The target was a carboxymuconolactone decarboxylase-like domain-containing protein from Betaproteobacteria, and the binder was a nanobody.

Target sequence: MNTHTPRIAPQTLPLPLDLAERMNRLLPAGMPPPQIFLTVARHGELFKEMVDTGFLGPTGLADRKRLAPMLREAVILRTCATARCDYEFNLHEQTISRRMGLSDAQIADLRQAKPDAALWTPELAAVFQLVDGLVQHLDVDDATWARLRRHFDEAALIEITQLVGHYTGVAMLAALARPAPDSYR

Starting nanobody: QVQLQESGGGLVQAGDSLRLSCAASGRTFWIFEMGWFRQAPGKEREFVAGIELYIDKTHYADFVKGRFTISRDNVKNTVYLQMNSLKPEDTAVYYCAAVSIFQDLHSSEDSGYWGQGTQVTVSS

Co-folded model of the target and the binder:
């Protein structure tokens, strides 16, 4: 049985002033920092660059405000589920997922091996096939490509694909570092 | 922090319309819902309307009955309350409110951000 001892110890609180200043840009007052943020903050220069460039923001990685919030959040959750990253899935579920428009039933469904088409629009169902194909196989079949093109232009598909990559990277860091679970409820 | 500035109140006749505005400034990207409350003399503050900023989902108190519409400017950090068919009973101080990720407007009076209020007076 695994303990909650991380492999990469999180940055300790209170944070150094320069890191604390950036952390305060990401989080509402009084919110404890997510453990994955404290893990990245062990590389203080990387953490500061991510915040200063806007790559990491309050709504997560690379939010260009172009994708619909529900679509973006569903992609993130499905990526985490398919990559078997409970840590990041649970962080989003406890914090932002419902604010982005996902119901409790939809969030629970994203954990399942196959999403239930009755809960989703055709465009979201196609996106889940894209996410699963990319994460599991680095590919999708031509039928899935055709369904995606019915709903999305190429710029949107490039952005969705990059988002999948970013959160797959988060899943990899969580797998390596084993951050302790957050508790926001 | 977040600062909220209301405008658009005033004295009008029954049946008239007014549009209230609330501009948010400061660290506004943490704001997930904004809306309006009102307080008439001798009464408790009551919810009027709210909008969830990321999904544009609107909520209205029952007494609105389609007379008020909340909206937002996608470019500016501003929400509006369009008040039509005003009645003397709508006379109150109207407050803009905003809440962060863990709260909603129905329960957030003590932990949200509040404007100073703008007076709306509807005469017979």
């Amino acid at each position: 049985m695994n303990t909650h001892t991380p492999r990469i110890a999180p940055q300790t609180l209170p944070l150094p002033l320069d890191l604390a200043e950036r952390m305060n840009r990401l989080l509402p007052a009084g919110m404890p920092p997510p453990q994955i943020f404290l893990t990245v903050a062990r590389h203080g220069e990387l953490f500061k660059e991510m915040v200063d460039t806007g790559f990491l923001g309050p709504t997560g990685l690379a939010d260009r405000k172009r994708l619909a919030p529900m679509l973006r959040e569903a992609v993130i959750l499905r990526t985490c589920a398919t990559a078997r990253c409970d840590y990041e899935f649970n962080l989003h579920e406890q914090t932002i997922s419902r604010r982005m428009g996902l119901s409790d039933a939809q969030i629970a469904d994203l954990r399942q091996a196959k999403p239930d088409a009755a809960l989703w629009t055709p465009e979201l169902a196609a996106v889940f096939q894209l996410v699963d194909g990319l994460v599991q196989h680095l590919d999708v079949d031509d039928a899935t490509w055709a369904r995606l093109r019915r709903h999305f232009d190429e710029a949107a598909l490039i952005e969705i694909t990059q988002l999948v990559g970013h959160y797959t990277g988060v899943a990899m860091l969580a797998a390596l570092a084993r951050p302790a679970p957050d508790s926001y409820r | 922090q977040v600062q909220l500035q209301e405008s658009g109140g005033g004295l009008v006749q029954a049946g008239d319309s007014l549009r209230l505005s609330c501009a948010a400034s400061g660290r506004t990207f943490w704001i997930f819902e904004m809306g309006w409350f009102r307080q008439a003399p001798g009464k408790e503050r009551e919810f009027v309307a709210g909008i969830e900023l990321y999904i544009d989902k609107t909520h209205y108190a029952d007494f609105v009955k389609g007379r008020f519409t909340i909206s937002r400017d996608n470019v500016k950090n501003t929400v509006y309350l369009q008040m039509n068919s005003l009645k003397p009973e709508d006379t109150a101080v109207y407050y803009c409110a905003a809440v962060s990720i863990f709260q909603d407007l129905h329960s957030s009076e003590d932990s949200g951000y509040w404007g100073q209020g703008t007076q709306v007076t509807v005469s017979s």

The site combined a helix-to-loop stretch from target N24 to M31, a loop around P58, and a helix running through T95, I96, R99 and M100. Numbering runs sequentially along each chain, not by an antibody scheme, and every mutation belongs to the nanobody. All structures and outcomes here came from modelling and were never checked at the bench.

## Trial 1: position 100

The first mutation was S to P at position 100 in CDR3, where the backbone had hydrogen-bonded to target R99. Against the target, the proline form was predicted to perform worse than the starting design, which remained the baseline. The bond disappeared and proline only grazed target P28 and R99, probably because its ring restricted the backbone.

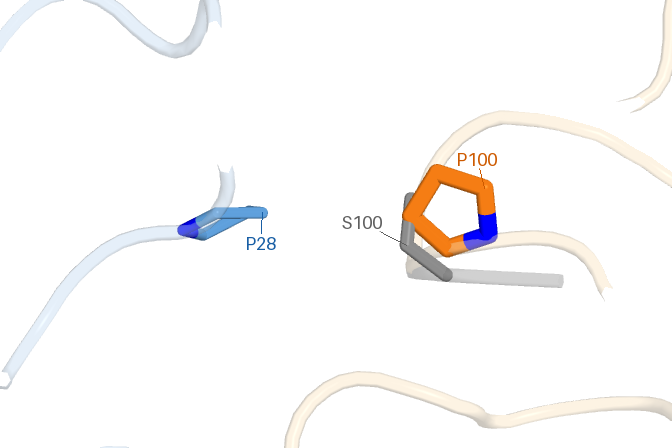
The S100P mutation beside target P28, with the old side chain gray, the new one orange and target residues blue. These views use one predicted model apiece and draw its polar contacts as dashes; the discussion ignores those that don't recur across predictions.

## Trial 2: positions 27 and 54

R to S at position 27 in CDR1 came with Y to L at position 54 in CDR2. The arginine had hydrogen-bonded to the backbone of target N24, and the tyrosine had rested on target T59 and M100. Predicted affinity turned out about the same, and the baseline stood. Serine made no lasting contact and leucine only brushed the surface, but binder D104 gained a salt bridge to target R99 that may have compensated.

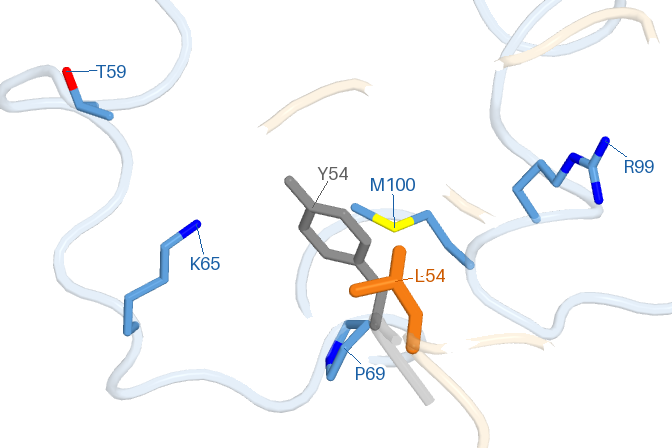
Y54L with target T59, K65, P69, R99 and M100.

## Trial 3: positions 29 and 54

Next came F to R at position 29, which had lain against target P58, and Y to Q at position 54, against target T59 and M100. The pair rendered the binder far less potent in the prediction and was dropped. No reliable binding mode emerged. Both mutations replaced aromatic rings with polar chains, plausibly a poor match for these largely nonpolar partners.

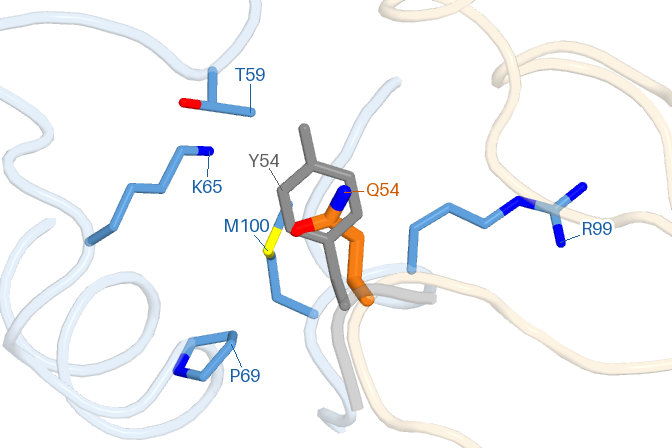
Y54Q among target T59, K65, P69, R99 and M100.

## Trial 4: positions 27 and 102

R to P at position 27 replaced the residue bonded to target N24, while F to L at position 102 changed the one packed against target M31, T95 and Y184. With both in place, the target was predicted to be engaged better, and this became the baseline. Proline had no persistent contact, leucine kept T95 and Y184, and binder Y54 left target T59. These contacts did not explain the gain, and neither mutation could be credited alone.

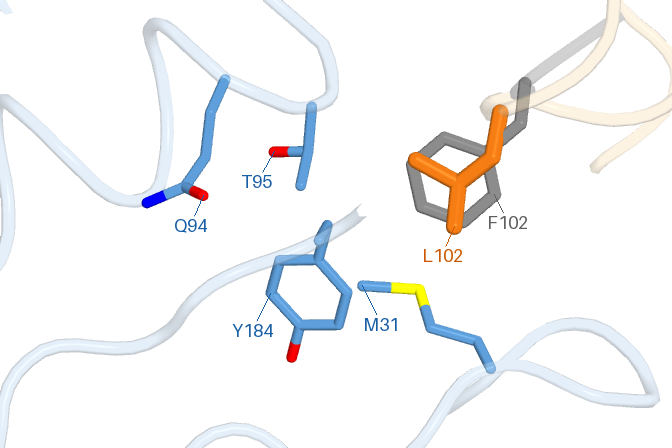
F102L near target M31, Q94, T95 and Y184.

## Trial 5: positions 29, 52 and 103

This trial combined F to W at position 29, E to Y at position 52 and Q to L at position 103. The phenylalanine had covered target P58, the glutamate had skimmed target R99, and the glutamine's backbone had bonded to that arginine. Compared with the baseline, modelled binding was far weaker, and the set was discarded. The binder could not be placed with confidence; added bulk at two positions was one possible cause.

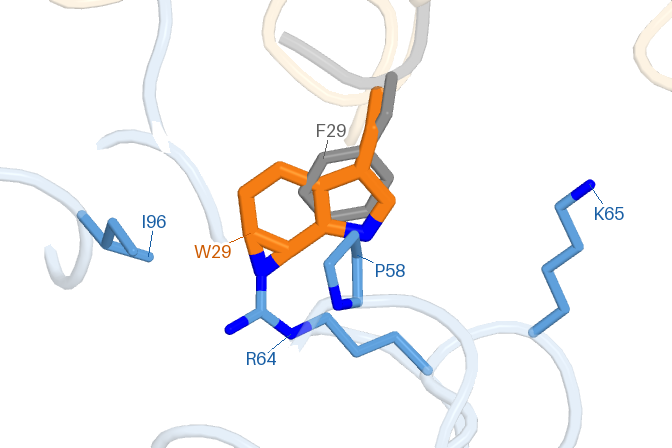
F29W with target P58, R64, K65 and I96.

## Trial 6: position 100

S to K at position 100 changed a serine that, in this baseline, only lightly touched target P28 and R99. The lysine form was predicted to perform worse and was not kept. It packed against target P28 and hydrogen-bonded to the backbone of target A29, but binder I101 lost its backbone bond to target R99. As with proline, replacing the small serine seemed to disturb how CDR3 met that arginine.

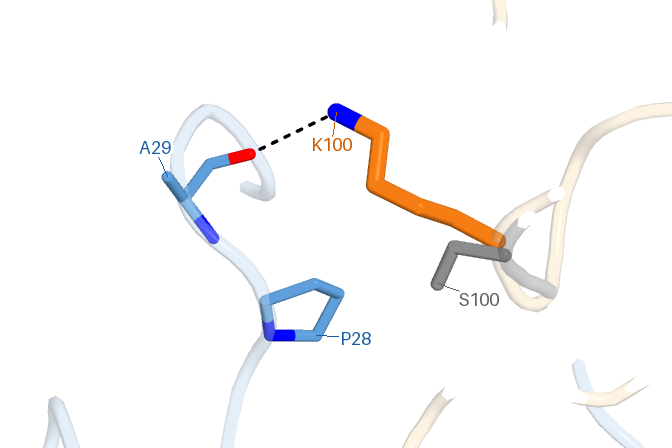
S100K beside target P28 and A29.

## Trial 7: positions 27, 29 and 106

The mutations were P to R at position 27, F to Y at position 29 and H to R at position 106. Of the old residues, only the phenylalanine had a steady partner, target P58. Computed affinity came out higher, and all three entered the baseline. R27 recovered its bond to the target N24 backbone, Y29 stayed on P58, and R106 made no stable contact. The restored bond may have helped, though the contributions could not be separated.

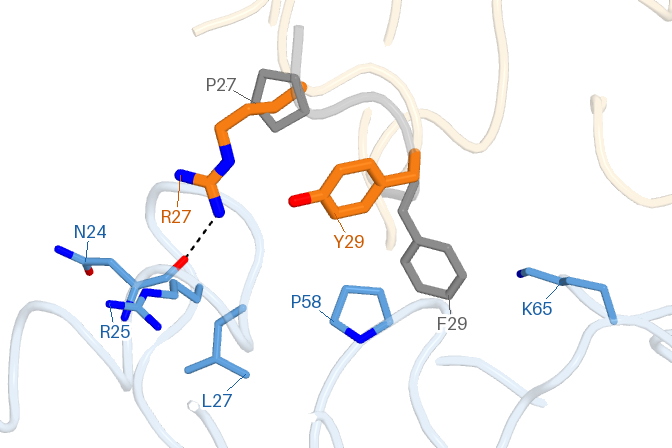
F29Y and P27R with target N24, R25, L27, P58 and K65.

## Trial 8: positions 32, 33 and 52

F to L at position 32 accompanied E to S at position 33 and E to V at position 52. The ring had packed against target I96, R99 and M100, while E33 had formed a salt bridge with R99 and E52 had grazed it. These mutations left the binder far less potent in the model and were rejected. No convincing complex formed, perhaps because two negative charges had been removed from beside the target arginine.

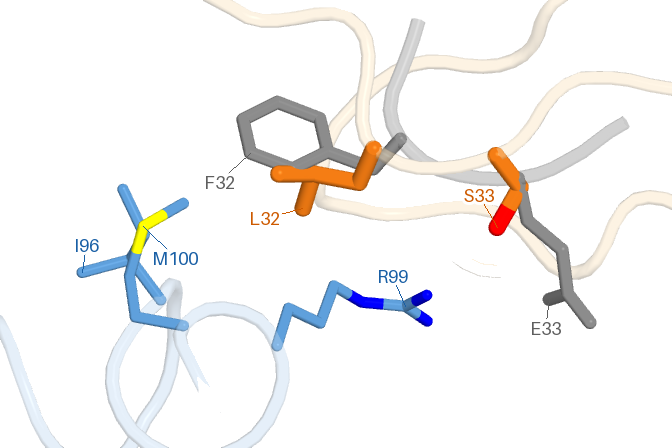
F32L and E33S facing target I96, R99 and M100.

## Trial 9: positions 54, 101 and 103

Here the mutations were Y to M at position 54, I to S at position 101 and Q to D at position 103. Tyrosine had contacted target P69 and M100, isoleucine had contacted target T95 and I96, and both CDR3 backbones had bonded to target R99. With these in place, predicted engagement was far worse, so the baseline held. The binding mode was uncertain. Serine could hardly supply isoleucine's nonpolar packing, though any of the three might have been responsible.

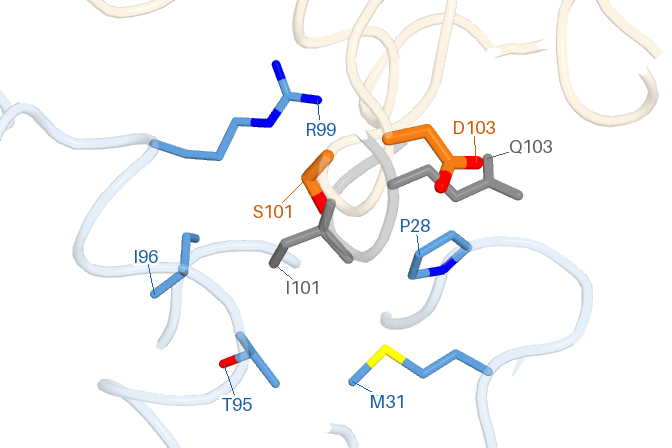
I101S and Q103D near target P28, M31, T95, I96 and R99.

## Trial 10: positions 30, 33 and 103

W to G at position 30 was joined by E to D at position 33 and Q to Y at position 103. Tryptophan had spanned target L26, L27, P28 and P58; the other two had held target R99 through a salt bridge and a backbone bond. Relative to the baseline, predicted binding was far weaker, and the variant was set aside. It had no dependable placement. Losing the broad indole ring was a likely contributor, although this was not isolated.

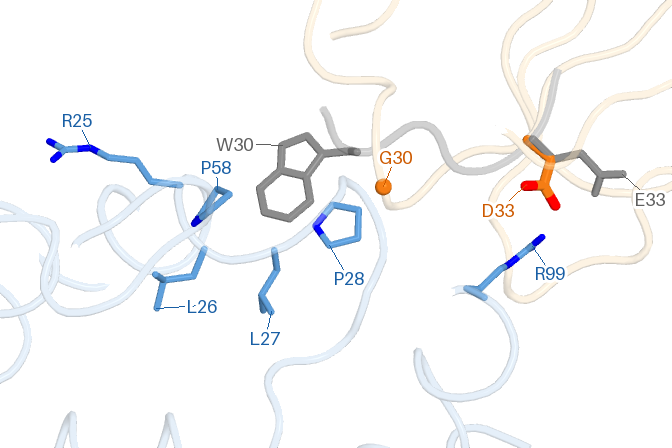
W30G and E33D laid onto the earlier design's pose, with target R25, L26, L27, P28, P58 and R99.

## Trial 11: positions 52, 55 and 100

This variant carried E to D at position 52, I to L at position 55 and S to N at position 100. Glutamate had brushed target R99, isoleucine had sat on target M100 and G101, and serine's backbone had bonded to R99. The new form was predicted to perform far worse and went no further. D52 gained a salt bridge to R99, L55 added target P69, and binder F32 reached target T59. However, N100 packed on target P28, and both it and binder I101 lost their backbone bonds to R99, which may have outweighed those additions.

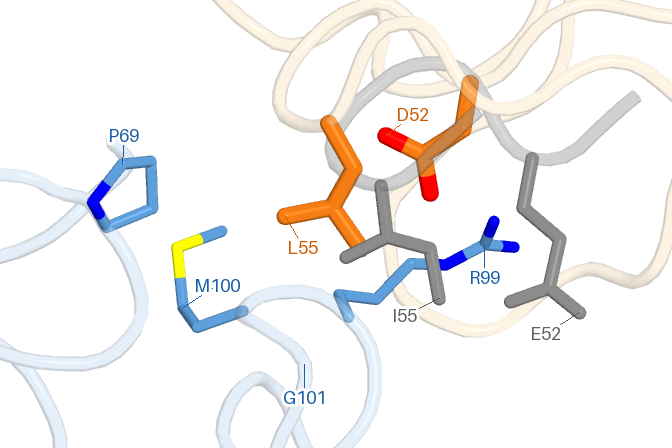
I55L and E52D with target P69, R99, M100 and G101.

## Trial 12: positions 100 and 102

S to D at position 100 was paired with L to R at position 102. The serine's backbone had bonded to target R99, and the leucine had packed against target M31, T95 and Y184. Modelled affinity turned out lower, leaving the baseline unchanged. R102 kept M31 and bonded to the backbone of target A29, but gave up T95 and Y184. D100 leaned on target P28, and the backbone bonds from binder positions 100 and 101 to R99 vanished again, suggesting that even an acid suited this spot poorly.

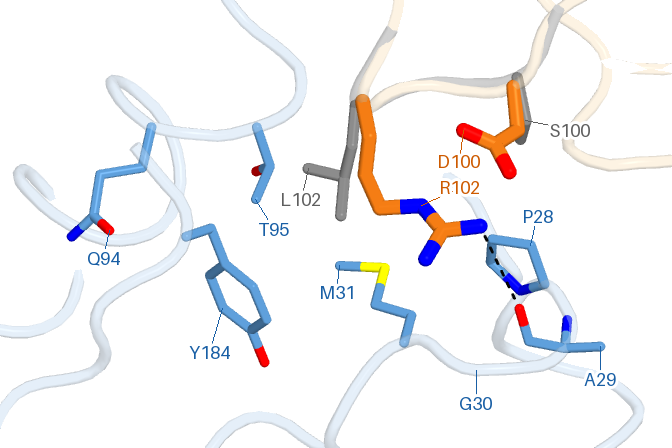
L102R and S100D near target P28, A29, M31, T95 and Y184.

## Trial 13: positions 29 and 101

Y to I at position 29 changed the residue on target P58. Alongside it, I to H at position 101 changed one that had packed against target T95 and I96 and bonded through its backbone to R99. The two made the binder less potent by prediction and were not retained. I29 still touched P58, and binder E52 gained a salt bridge to R99. H101 contacted target P28 and T95 but lost I96 and the backbone bond, so its flat, polar ring probably fitted less well.

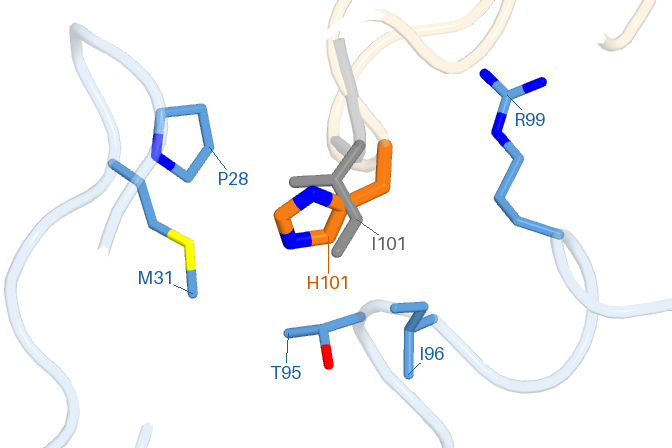
I101H among target P28, M31, T95, I96 and R99.

## Trial 14: position 32

F to H at position 32 replaced the ring lying against target I96, R99 and M100. With histidine in place, the target was engaged better in the model, giving a new baseline. H32 itself packed only against R99, but its CDR1 neighbours gained contacts: R27 with target R25, Y29 with target T59, and W30 through a hydrogen bond to the target L26 backbone. The smaller ring apparently let the loop settle more closely.

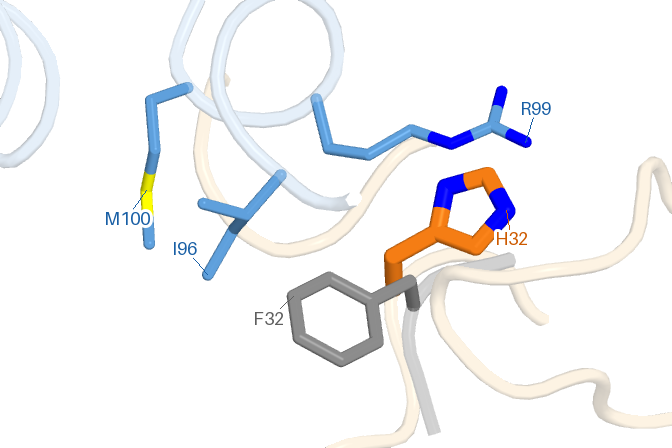
F32H beside target I96, R99 and M100.

## Trial 15: positions 27, 29 and 101

R to E at position 27 came with Y to F at position 29 and I to K at position 101. Arginine had engaged target N24 and R25, while tyrosine had covered target P58 and T59 and hydrogen-bonded to D63. Isoleucine had packed against target P28, T95, I96 and R99, keeping its backbone bond to the last. Against the baseline, computed binding was far weaker, and the mutations were dropped. No trustworthy arrangement emerged. A lysine beside target R99 could have been repelled, but the other two mutations also removed hydrogen-bond donors.

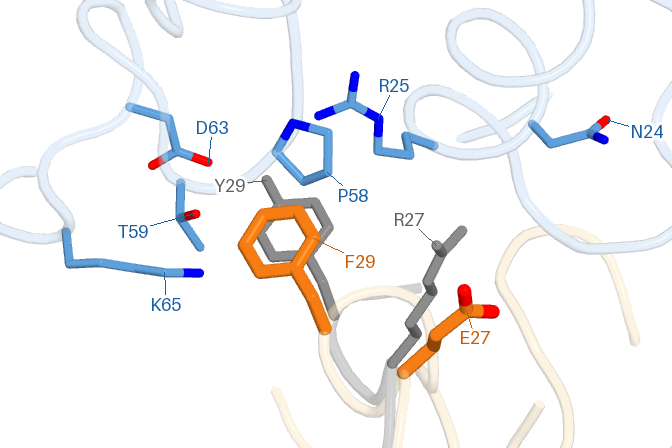
Y29F and R27E laid onto the earlier design's pose, with target N24, R25, P58, T59, D63 and K65.

## Trial 16: positions 29 and 32

Y to S at position 29 was combined with H to F at position 32. Tyrosine had contacted target P58, T59 and D63, and histidine had rested on target R99. This form was predicted to perform worse, so the baseline stayed. S29 kept only P58. F32 regained target I96 and M100, and binder E33 recovered a salt bridge to R99, but binder R27 lost target R25 and binder W30 lost I96. The pattern suggested a less favorable seating of CDR1.

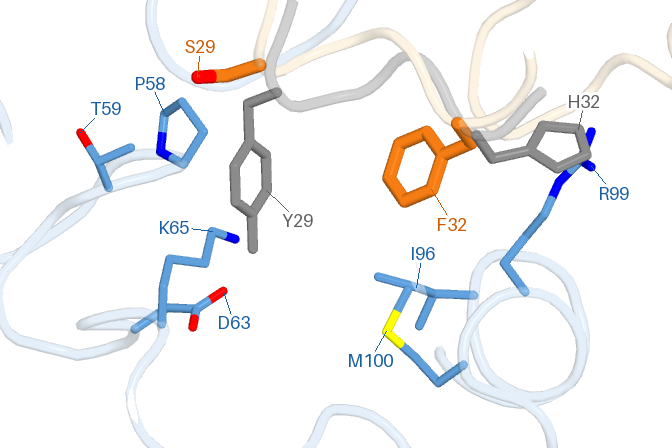
Y29S and H32F with target P58, T59, D63, I96, R99 and M100.

## Trial 17: positions 29, 32 and 102

The mutations were Y to F at position 29, H to Y at position 32 and L to F at position 102. The old residues had touched, respectively, target P58, T59 and D63; target R99; and target M31 and T95. Predicted affinity fell sharply, and the variant was not adopted. F29 retained only P58, lacking a hydroxyl for D63. Y32 added target I96 and M100, and F102 added target Y184, yet binder W30, Y54 and I101 each lost a contact. The larger rings may have displaced their neighbours.

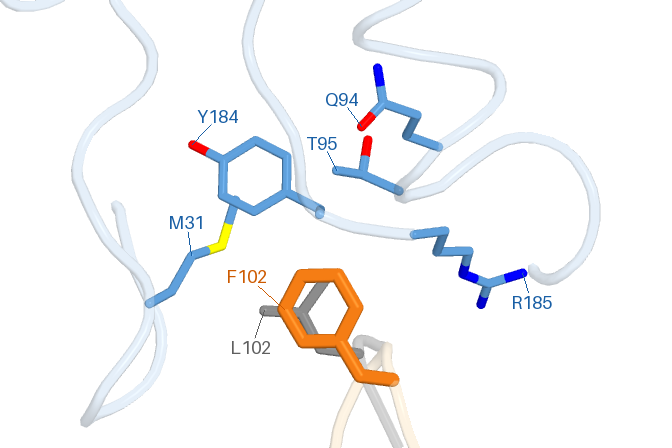
L102F near target M31, Q94, T95, Y184 and R185.

## What this target wants

The best design came from trial 14. It carried F29Y, F32H, F102L and H106R, and was predicted to bind far better than the start, with a confidently modelled interface.

Final nanobody: QVQLQESGGGLVQAGDSLRLSCAASGRTYWIHEMGWFRQAPGKEREFVAGIELYIDKTHYADFVKGRFTISRDNVKNTVYLQMNSLKPEDTAVYYCAAVSILQDLRSSEDSGYWGQGTQVTVSS

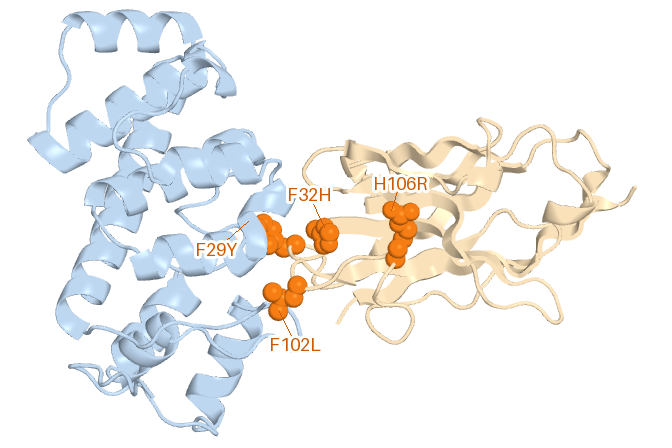
The final complex, with the target pale blue, the binder pale orange and side chains differing from the start as orange spheres.

The predictions favored a binder organized around target R99, with backbone hydrogen bonds from binder I101 and Q103, a salt bridge from D104, and packing from H32 and Y54. Around it, they favored nonpolar side chains: binder I101 on target P28, T95 and I96, L102 on target M31 and T95, and I55 on target M100 and G101. In CDR1, the preferred design had a broad tryptophan at position 30 across target L26 to P28 and P58, a tyrosine at 29 whose hydroxyl could reach target D63, and an arginine at 27 beside target N24.

Single mutations gave the clearest evidence, favoring histidine over phenylalanine at binder position 32 and serine over proline or lysine at 100. With less certainty, because the mutations came in groups, the predictions argued against polar residues at 101, removing the ring at 30, and stripping acids from around target R99. Above all, they disfavored new side-chain contacts that came at the expense of CDR3's backbone bonds to that arginine.